Fitting a nanobody to an MTTase N-terminal domain

A protein surface that mixes greasy side chains, charges and exposed backbone poses a chemical problem: a binder has to cover the nonpolar parts without leaving polar groups short of partners. Here that surface is formed by helices, loops and a short strand in the MTTase N-terminal domain of tRNA-2-methylthio-N(6)-dimethylallyladenosine synthase from Malacoplasma penetrans.

Target sequence: KTYHIKTFGCQSNLRDTEVMMGMLELIGYEYNEDVNTSDLVLLNTCAVREHAESKVFADIGILDRIKKSNPNFIFGVCGCMAQEEAVVNRILKSNFNVDFIFGTHNVHRILNLLEQVIF

Starting nanobody: QVQLQESGGGLVQAGGSLRLSCAASGYNFRLLDMAWYRQAPGKEREFVAAITRRGRTDYADSVKGRFTISRDNAKNTVYLQMNSLKPEDTAVYYCAASILTIVGDKDYWGQGTQVTVSS

Co-folded model of the target and the binder:
């Protein structure tokens, strides 16, 4: 089992990425630099509106295409943009099959969320 | 927001069958975990059956072997096939949806459909 985390831009996101890597590795995931061959991808987002939102949605589209060709592929969105109700609603109203969405205060729940998605 | 509309309830003789439907709209149906609950007069609402977005099912002991939950993602609809109906199955049946997000964590409920099983 492999994972990748794409971290958008700020120092608090880098710390959250390190926490999530530690948690995933405790349950046997190994980091993979290649998004296209990873079993799990997380987008750890930053709330810089002008640059971040369009880039994040472009990446969601790419990951969604991978998931539509491989139903076992899992991807999620977290970080500051995942705190914004308008952004979450846009994802949920879309045709993108984002497996889970969590905000910055819920990084510790990643293993519970992953378990719910798998089952 | 998710809107849920149940249909298919009615009056049926003991031993008979009904199929309930619940049409969902608003959010991407593929992201919803769906369930049926029921409430008889004077009783608390109780769990009947659930189906996850990945198709895993769970049932209350009182309905195992008689009821089958299923989903059709193309029609944004969840079904409850109820066979071998008994008078104790008489209740208002509610469709419920939940979504795996931590921002604004919400369960959604339909209006309910009456099922009456006569002896």
């Amino acid at each position: 089992k492999t994972y990748h985390i794409k971290t958008f831009g700020c120092q608090s996101n880098l710390r959250d990425t390190e926490v999530m890597m530690g948690m995933l590795e405790l349950i046997g995931y190994e980091y993979n630099e290649d998004v296209n061959t990873s079993d799990l991808v997380l987008l750890n987002t930053c709330a810089v509106r002008e640059h971040a939102e369009s880039k994040v949605f472009a990446d969601i589209g790419i990951l969604d295409r991978i998931k539509k060709s491989n139903p076992n592929f899992i991807f999620g969105v977290c970080g500051c943009m995942a705190q914004e109700e308008a952004v979450v609603n846009r994802i949920l109203k879309s045709n993108f099959n984002v497996d889970f969405i969590f905000g910055t205060h819920n990084v510790h729940r990643i293993l519970n969320l992953l378990e719910q998605v798998i089952f | 927001q998710v809107q849920l509309q149940e249909s298919g309830g009615g009056l049926v003789q003991a031993g008979g069958s009904l199929r309930l439907s619940c049409a969902a709209s608003g959010y991407n149906f593929r992201l919803l975990d769906m369930a049926w609950y029921r409430q008889a007069p004077g009783k608390e609402r109780e769990f009947v059956a659930a189906i996850t977005r990945r198709g895993r099912t769970d049932y209350a002991d009182s309905v195992k072997g008689r009821f089958t939950i299923s989903r059709d993602n193309a029609k944004n609809t969840v079904y409850l096939q109820m066979n071998s109906l008994k008078p104790e199955d008489t209740a208002v049946y509610y469709c419920a949806a939940s979504i795996l997000t931590i921002v604004g964590d919400k369960d959604y409920w339909g209006q309910g459909t009456q099922v009456t099983v006569s002896s």

Every structure and outcome below comes from computer prediction, and none from a laboratory measurement. Residues are numbered sequentially along each chain, and substitutions are always in the binder. Each variant is made from, and compared with, the working design, meaning the best so far.

Problem: In the computational model, does combining L to F at position 31, L to P at position 100 and K to R at position 106 tighten or loosen the complex?

Solution: Neither; modelled binding is about equal, so the starting design stays. In CDR1, F31 keeps target L92 and trades target N97 for I91. In CDR3, P100 only grazes target L113 and Q116, where leucine packs, and position 106 still has no steady partner. The binder shifts and its CDR1 hydrogen bonds rearrange, so gains may offset losses.

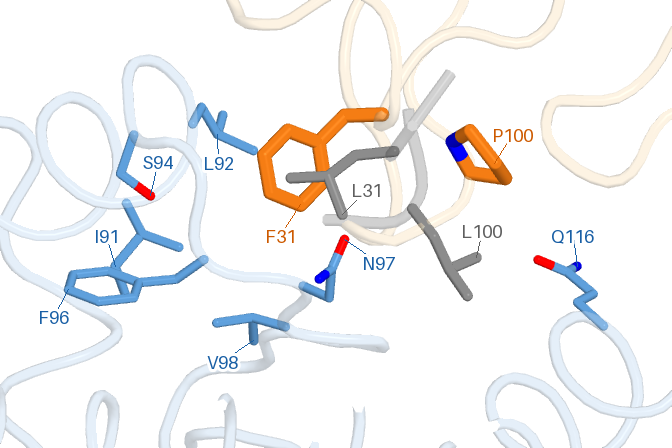
L to F at position 31 and L to P at position 100 (old side chains gray, new orange), with target I91, L92, N97 and Q116 in blue. Throughout, dashed lines are the polar contacts of just the one model drawn; the text counts only contacts that most of the models share.

Problem: Does I to L at position 99 improve complementarity at the interface?

Solution: No, predicted binding worsens greatly. Binder I99 in CDR3 rests against target L92, while the leucine variant cannot be placed reliably. The two residues are isomers, which suggests that where the side chain branches matters.

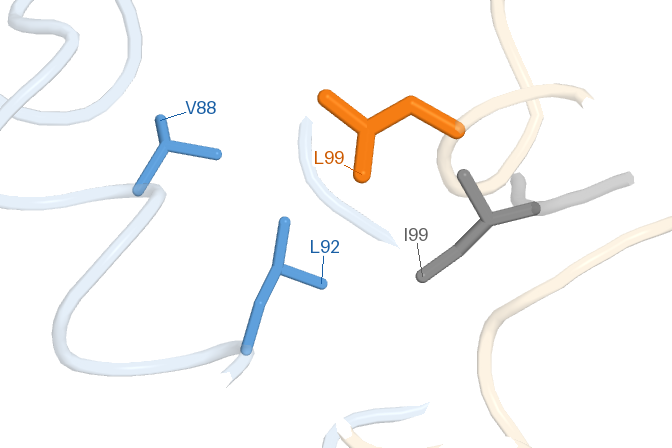
I to L at position 99, near target V88 and L92.

Problem: The claim is that L to P at position 100, alone, makes a better binder. Agree or disagree?

Solution: Disagree; it is predicted to bind far worse. Binder L100 lies against target L113 and Q116, and with proline the binding arrangement becomes uncertain. The first variant tolerates this same proline, so its effect seems to depend on the surrounding sequence.

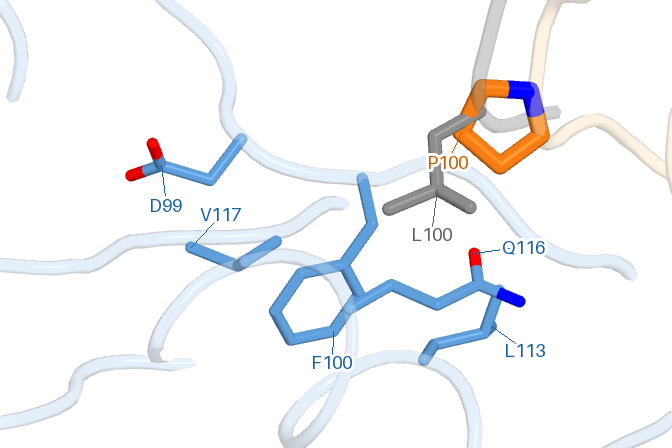
L to P at position 100, near target L113, Q116 and V117.

Problem: Would I to D at position 102 disrupt binding?

Solution: Yes, modelled binding is severely disrupted. Binder I102 makes a backbone hydrogen bond with target strand residue I101 and packs against target F102, N106, R109 and L113. Aspartate yields no dependable complex, plausibly because burying a charge there is costly.

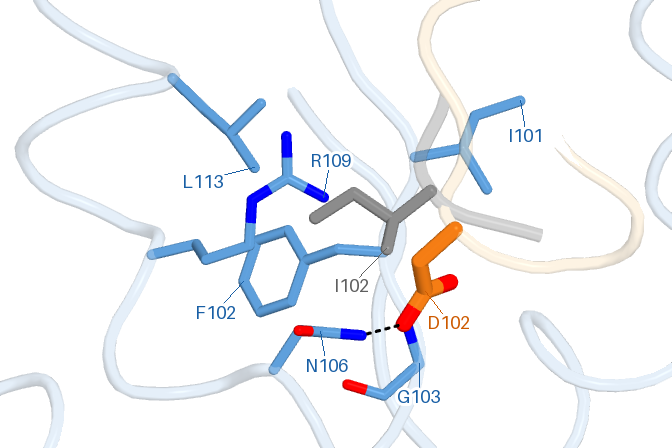
I to D at position 102, among target I101, F102, N106, R109 and L113.

Problem: How would you describe the impact of K to R at position 106?

Solution: Positive, by prediction, and R106 enters the working design. Lysine at this CDR3 position has no stable contact, whereas arginine forms a salt bridge with target E85. The charge is the same, so arginine's reach and broad guanidinium group probably make the difference. Binder R56 also gains a hydrogen bond to the backbone of target F119.

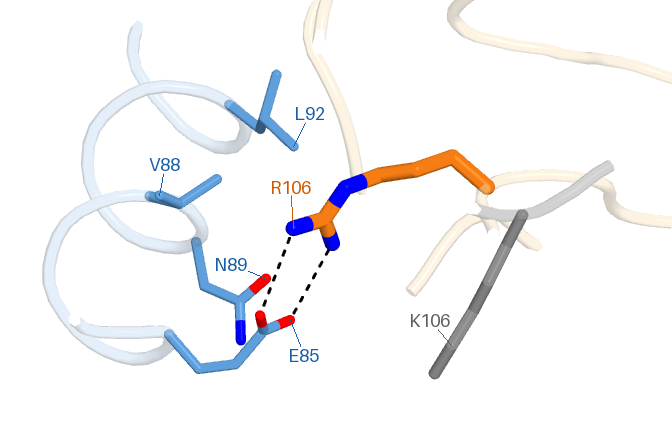
K to R at position 106, near target E85 and N89.

Problem: With R106 in place, does L to F at position 31 hurt binding?

Solution: Yes, it hurts predicted binding badly. Binder L31 sits against target loop residue N97, and the phenylalanine variant finds no convincing placement. The ring may be hard to accommodate, although the first variant, which also has P100, manages it.

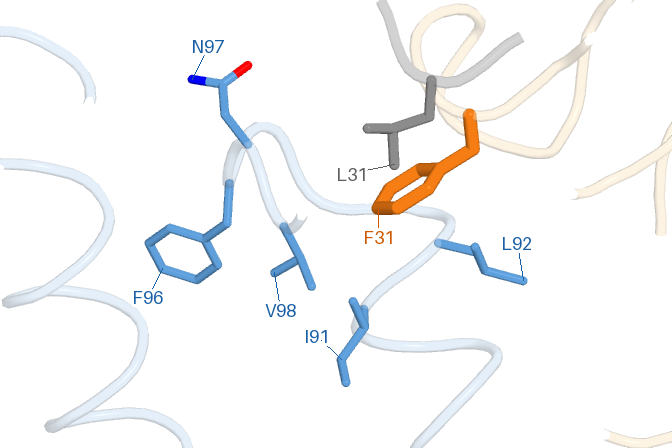
L to F at position 31, near target L92 and N97.

Problem: Do R to Y at position 54, T to V at position 101 and D to P at position 105 together tighten or loosen the modelled complex?

Solution: They tighten it in the model, and all three are carried forward. In CDR2, Y54 removes a positive charge from beside target K67, hydrogen bonds to target D99 and still touches target V117. In CDR3, V101 gives up threonine's hydrogen bond to the target D99 backbone, keeps the backbone pairing with target I101, and packs against target F100 and I101. Position 105 has no lasting contact either way. Less repulsion and a better nonpolar fit are plausible, but no single substitution can be credited.

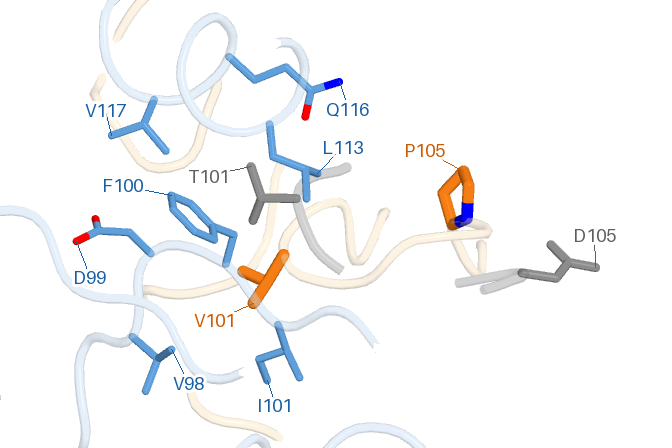
T to V at position 101 and D to P at position 105, with target D99, F100 and I101.

Problem: In this new background, does L to F at position 31 improve complementarity?

Solution: No, computed binding worsens sharply. Leucine contacts target L92 and N97, while the ring contacts target I91, L92 and V98. Nearby, binder N28 loses its hydrogen bond to the target F96 backbone, though other CDR1 contacts form. These exchanges do not readily explain so large a loss.

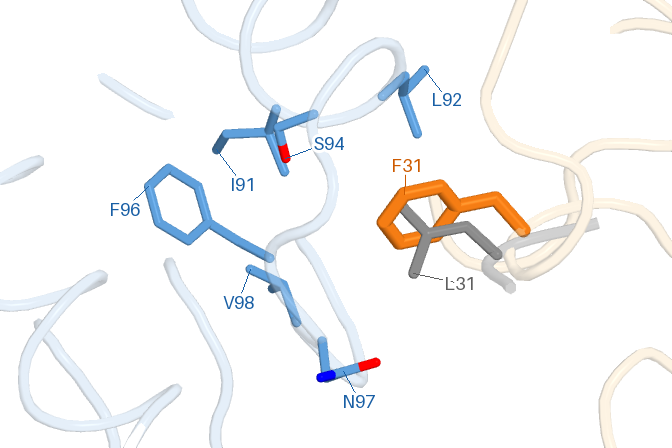
L to F at position 31, near target I91, L92, F96 and V98.

Problem: Suppose someone claims that G to N at position 26 gives a better binder. Do you agree?

Solution: Disagree; expected binding is far worse. Binder G26 in CDR1 only brushes target K93, and the variant has no well-defined placement. Contacts offer no explanation, but the loop may need glycine's backbone freedom.

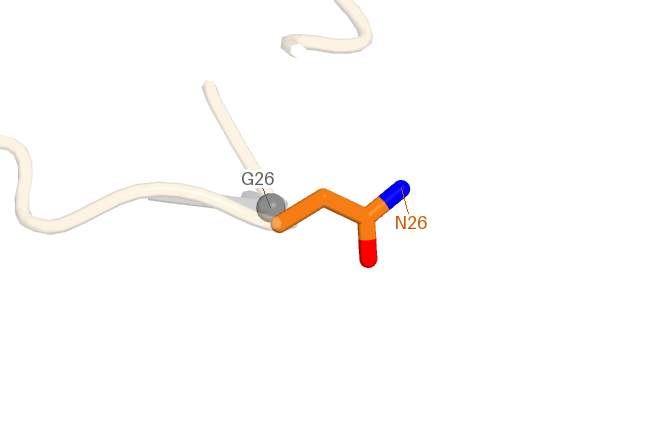
G to N at position 26, with no target residue close enough to draw.

Problem: Would R to N at position 30, L to N at position 31 and Y to R at position 54 disrupt binding?

Solution: Yes, predicted binding is heavily disrupted. Position 30 remains marginal, while N31 loses target L92 and hydrogen bonds to the backbone of target F96 and V98. Binder R54 gains a salt bridge with target D99 but sits near the like charge of target K67. The binder shifts, and its R56 loses hydrogen bonds to target Q116 and F119. The new polar contacts apparently fail to repay these losses.

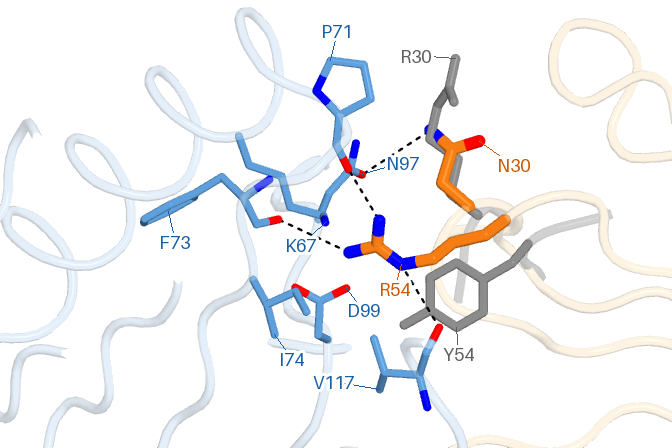
Y to R at position 54 and R to N at position 30, with target K67, N97 and D99.

Problem: What is the impact of Y to H at position 27, L to H at position 100 and V to T at position 103?

Solution: Negative, most likely, according to the model. Binder H27 keeps target K93 but loses tyrosine's hydrogen bond to target N89 and its packing against target L92. Position 100 stays peripheral. Binder T103 retains valine's neighbors, adding contact with target F102 and a hydrogen bond to target N106. The visible losses are at position 27, though the effects cannot be separated.

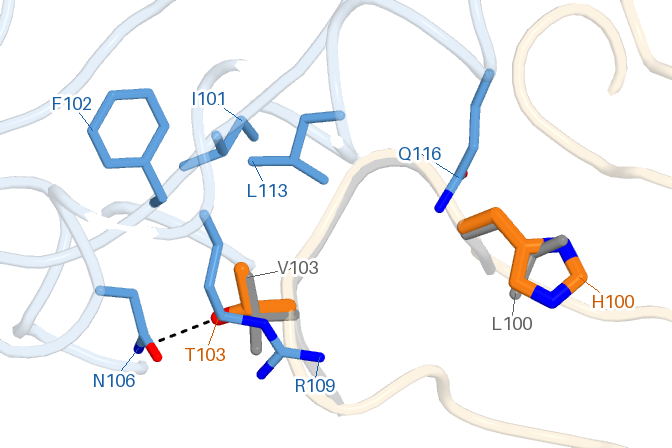
V to T at position 103 and L to H at position 100, with target N106, L113 and Q116.

Problem: Do L to N at position 31, Y to R at position 54 and V to P at position 103 hurt binding?

Solution: Yes, predicted binding suffers greatly, and no trustworthy complex emerges. In the working design, L31 meets target L92 and N97, Y54 meets target D99 and V117, and V103 meets target N106, R109 and L113. With all three CDRs altered, the blame is unclear.

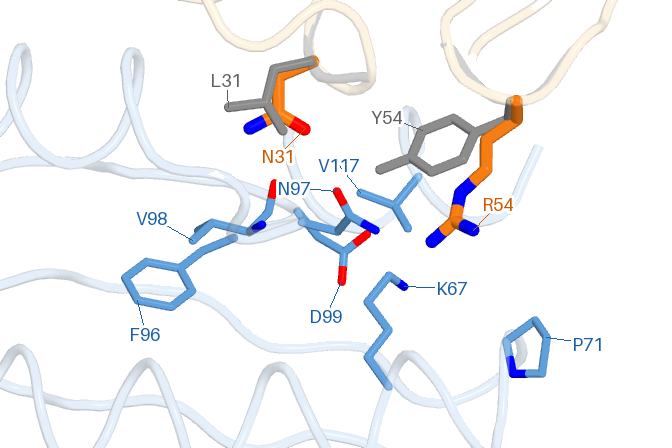
L to N at position 31 and Y to R at position 54, laid onto the earlier design's pose near target K67, N97 and D99.

Problem: Does Y to L at position 27 tighten or loosen the complex?

Solution: It loosens the modelled complex. Leucine preserves the packing against target L92 and K93 but cannot hydrogen bond to target N89. This helix appears to suit a side chain that offers both a broad nonpolar face and a polar tip.

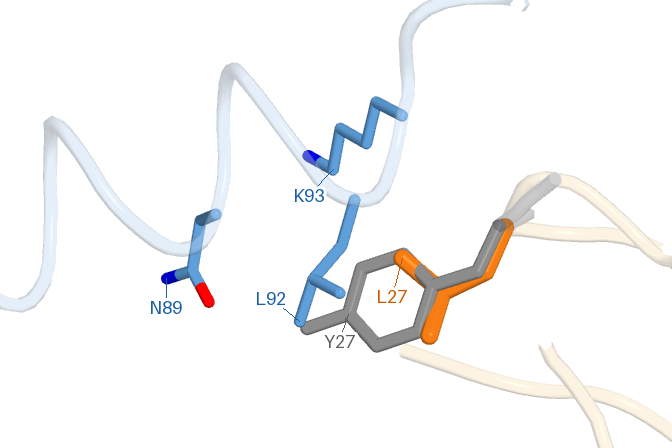
Y to L at position 27, beside target N89, L92 and K93.

Problem: Does L to N at position 31, by itself, improve complementarity?

Solution: No, computed binding is far worse, with no reliable placement. Asparagine is close to leucine in size but polar, so it probably makes a poor cover for target L92. This substitution could be enough to explain the losses in both earlier combinations containing it.

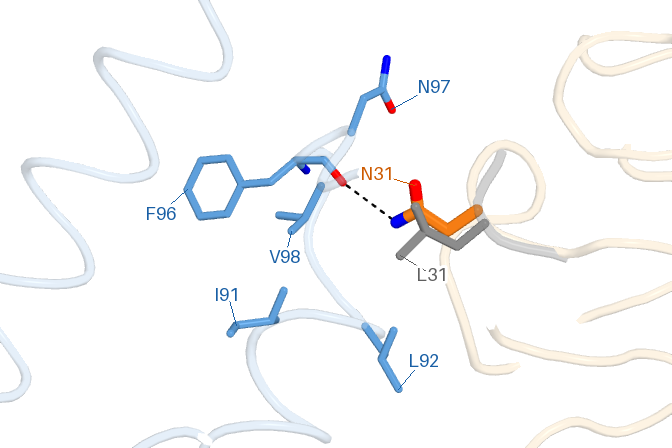
L to N at position 31, near target L92, N97 and V98.

Problem: The claim is that Y to R at position 54, S to E at position 98 and I to L at position 99 make a better binder. Agree or disagree?

Solution: Disagree; the variant is predicted to bind far worse, and its geometry is uncertain. Beforehand, binder Y54 bonds to target D99, binder S98 has no regular partner, and binder I99 touches target L92. Leucine at position 99 is a suspect, given its earlier result alone, but the others may contribute.

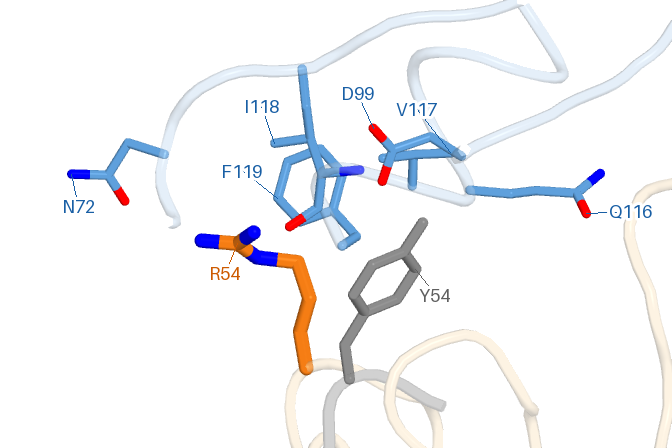
Y to R at position 54, near target D99 and V117.

Problem: Would R to N at position 30, Y to R at position 54 and V to D at position 103 disrupt binding?

Solution: Yes, modelled binding weakens. Position 30 still only skims target N97. Binder R54 lacks tyrosine's bond to target D99 and approaches the positive target K67. Binder D103 loses target L113 and hardly reaches target N106 or R109, despite the latter's opposite charge. Binder V101 also loses its backbone pairing with target I101, suggesting a less secure CDR3.

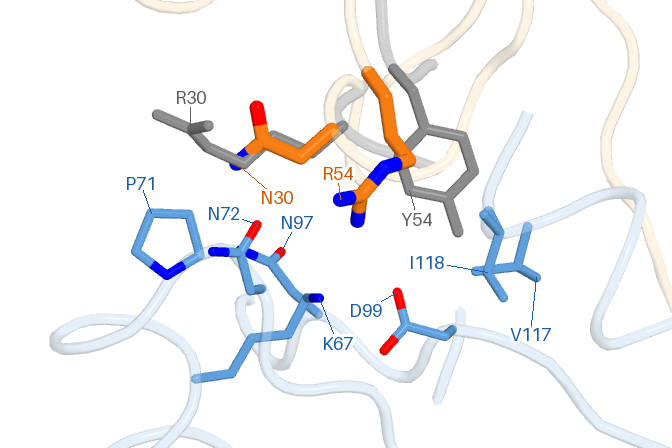
Y to R at position 54 and R to N at position 30, with target K67, N97 and I118.

Problem: How would you describe the impact of V to Q at position 103?

Solution: Negative, the prediction says. Valine nestles against target N106, R109 and L113, while glutamine keeps only N106. A compact, branched side chain seems to fit this patch better than a long polar one.

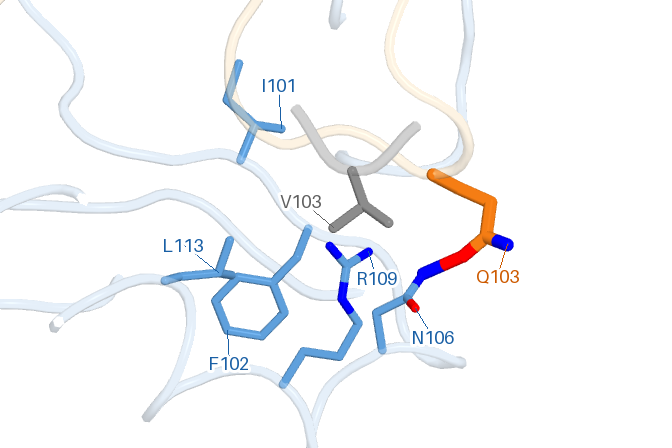
V to Q at position 103, near target N106, R109 and L113.

Problem: Does L to P at position 100 hurt the present working design's binding?

Solution: No, it helps predicted binding, and P100 is kept. Leucine here only grazes target Q116, so there is little packing to lose, unlike in the starting design. Proline lightly touches target L113 and Q116, while binder R53 gains a hydrogen bond to the target V98 backbone and packing against target D99. Proline may act indirectly, stiffening CDR3 in a shape that suits this background.

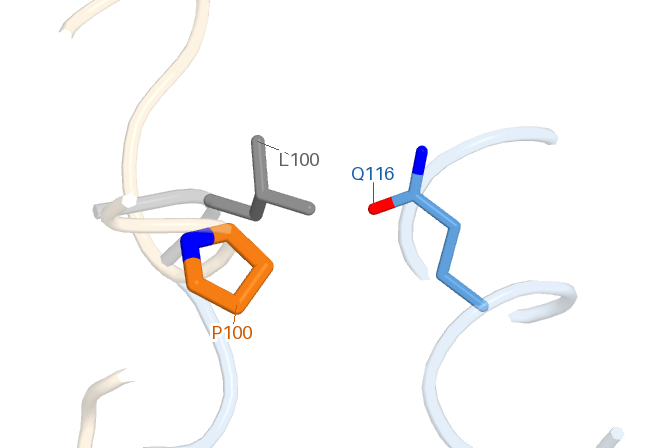
L to P at position 100, beside target Q116.

Problem: Does R to K at position 53 tighten or loosen the complex?

Solution: It greatly loosens the modelled complex. Binder R53 in CDR2 hydrogen bonds to the backbone of target V98 and D99, which lysine scarcely reaches. Binder V101 also loses its packing against target F100 and I101. Arginine's spread of hydrogen bond donors probably matters more than charge alone.

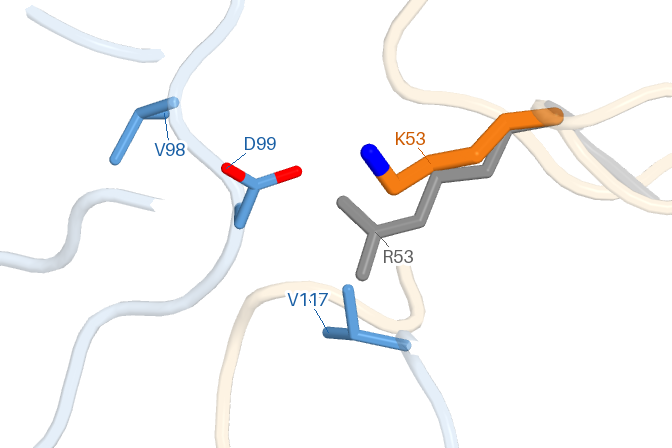
R to K at position 53, near target V98, D99 and V117.

The best design carries R to Y at position 54, L to P at position 100, T to V at position 101, D to P at position 105 and K to R at position 106. It is predicted to bind far better than the start, through a confidently modelled interface.

Final sequence: QVQLQESGGGLVQAGGSLRLSCAASGYNFRLLDMAWYRQAPGKEREFVAAITRYGRTDYADSVKGRFTISRDNAKNTVYLQMNSLKPEDTAVYYCAASIPVIVGPRDYWGQGTQVTVSS

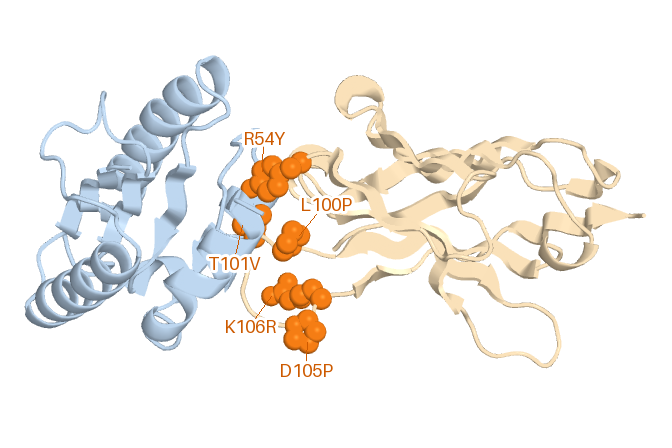
The final complex, with the target pale blue, the binder pale orange and the side chains that differ from the start as orange spheres.

For this target, the predictions favor a CDR3 of branched nonpolar residues: I99 and I102 against target L92, V101 paired by its backbone with target I101, and V103 against target N106, R109 and L113. In CDR1 they favor L31 and Y27 around target L92, with the tyrosine bonding to target N89 and binder N28 holding the target's backbone. Around this core, they favor arginine at position 53 for the backbone of target V98 and D99, and at position 106 for target E85. Binder Y54, V101 and P105 are supported as a set, and P100 helps only once they and R106 are present.

The predictions disfavor lysine in place of either arginine, aspartate at position 102, glutamine at position 103, leucine at position 27 or 99, and asparagine at position 26. At position 31, neither phenylalanine nor asparagine is favored over the medium-sized, nonpolar leucine.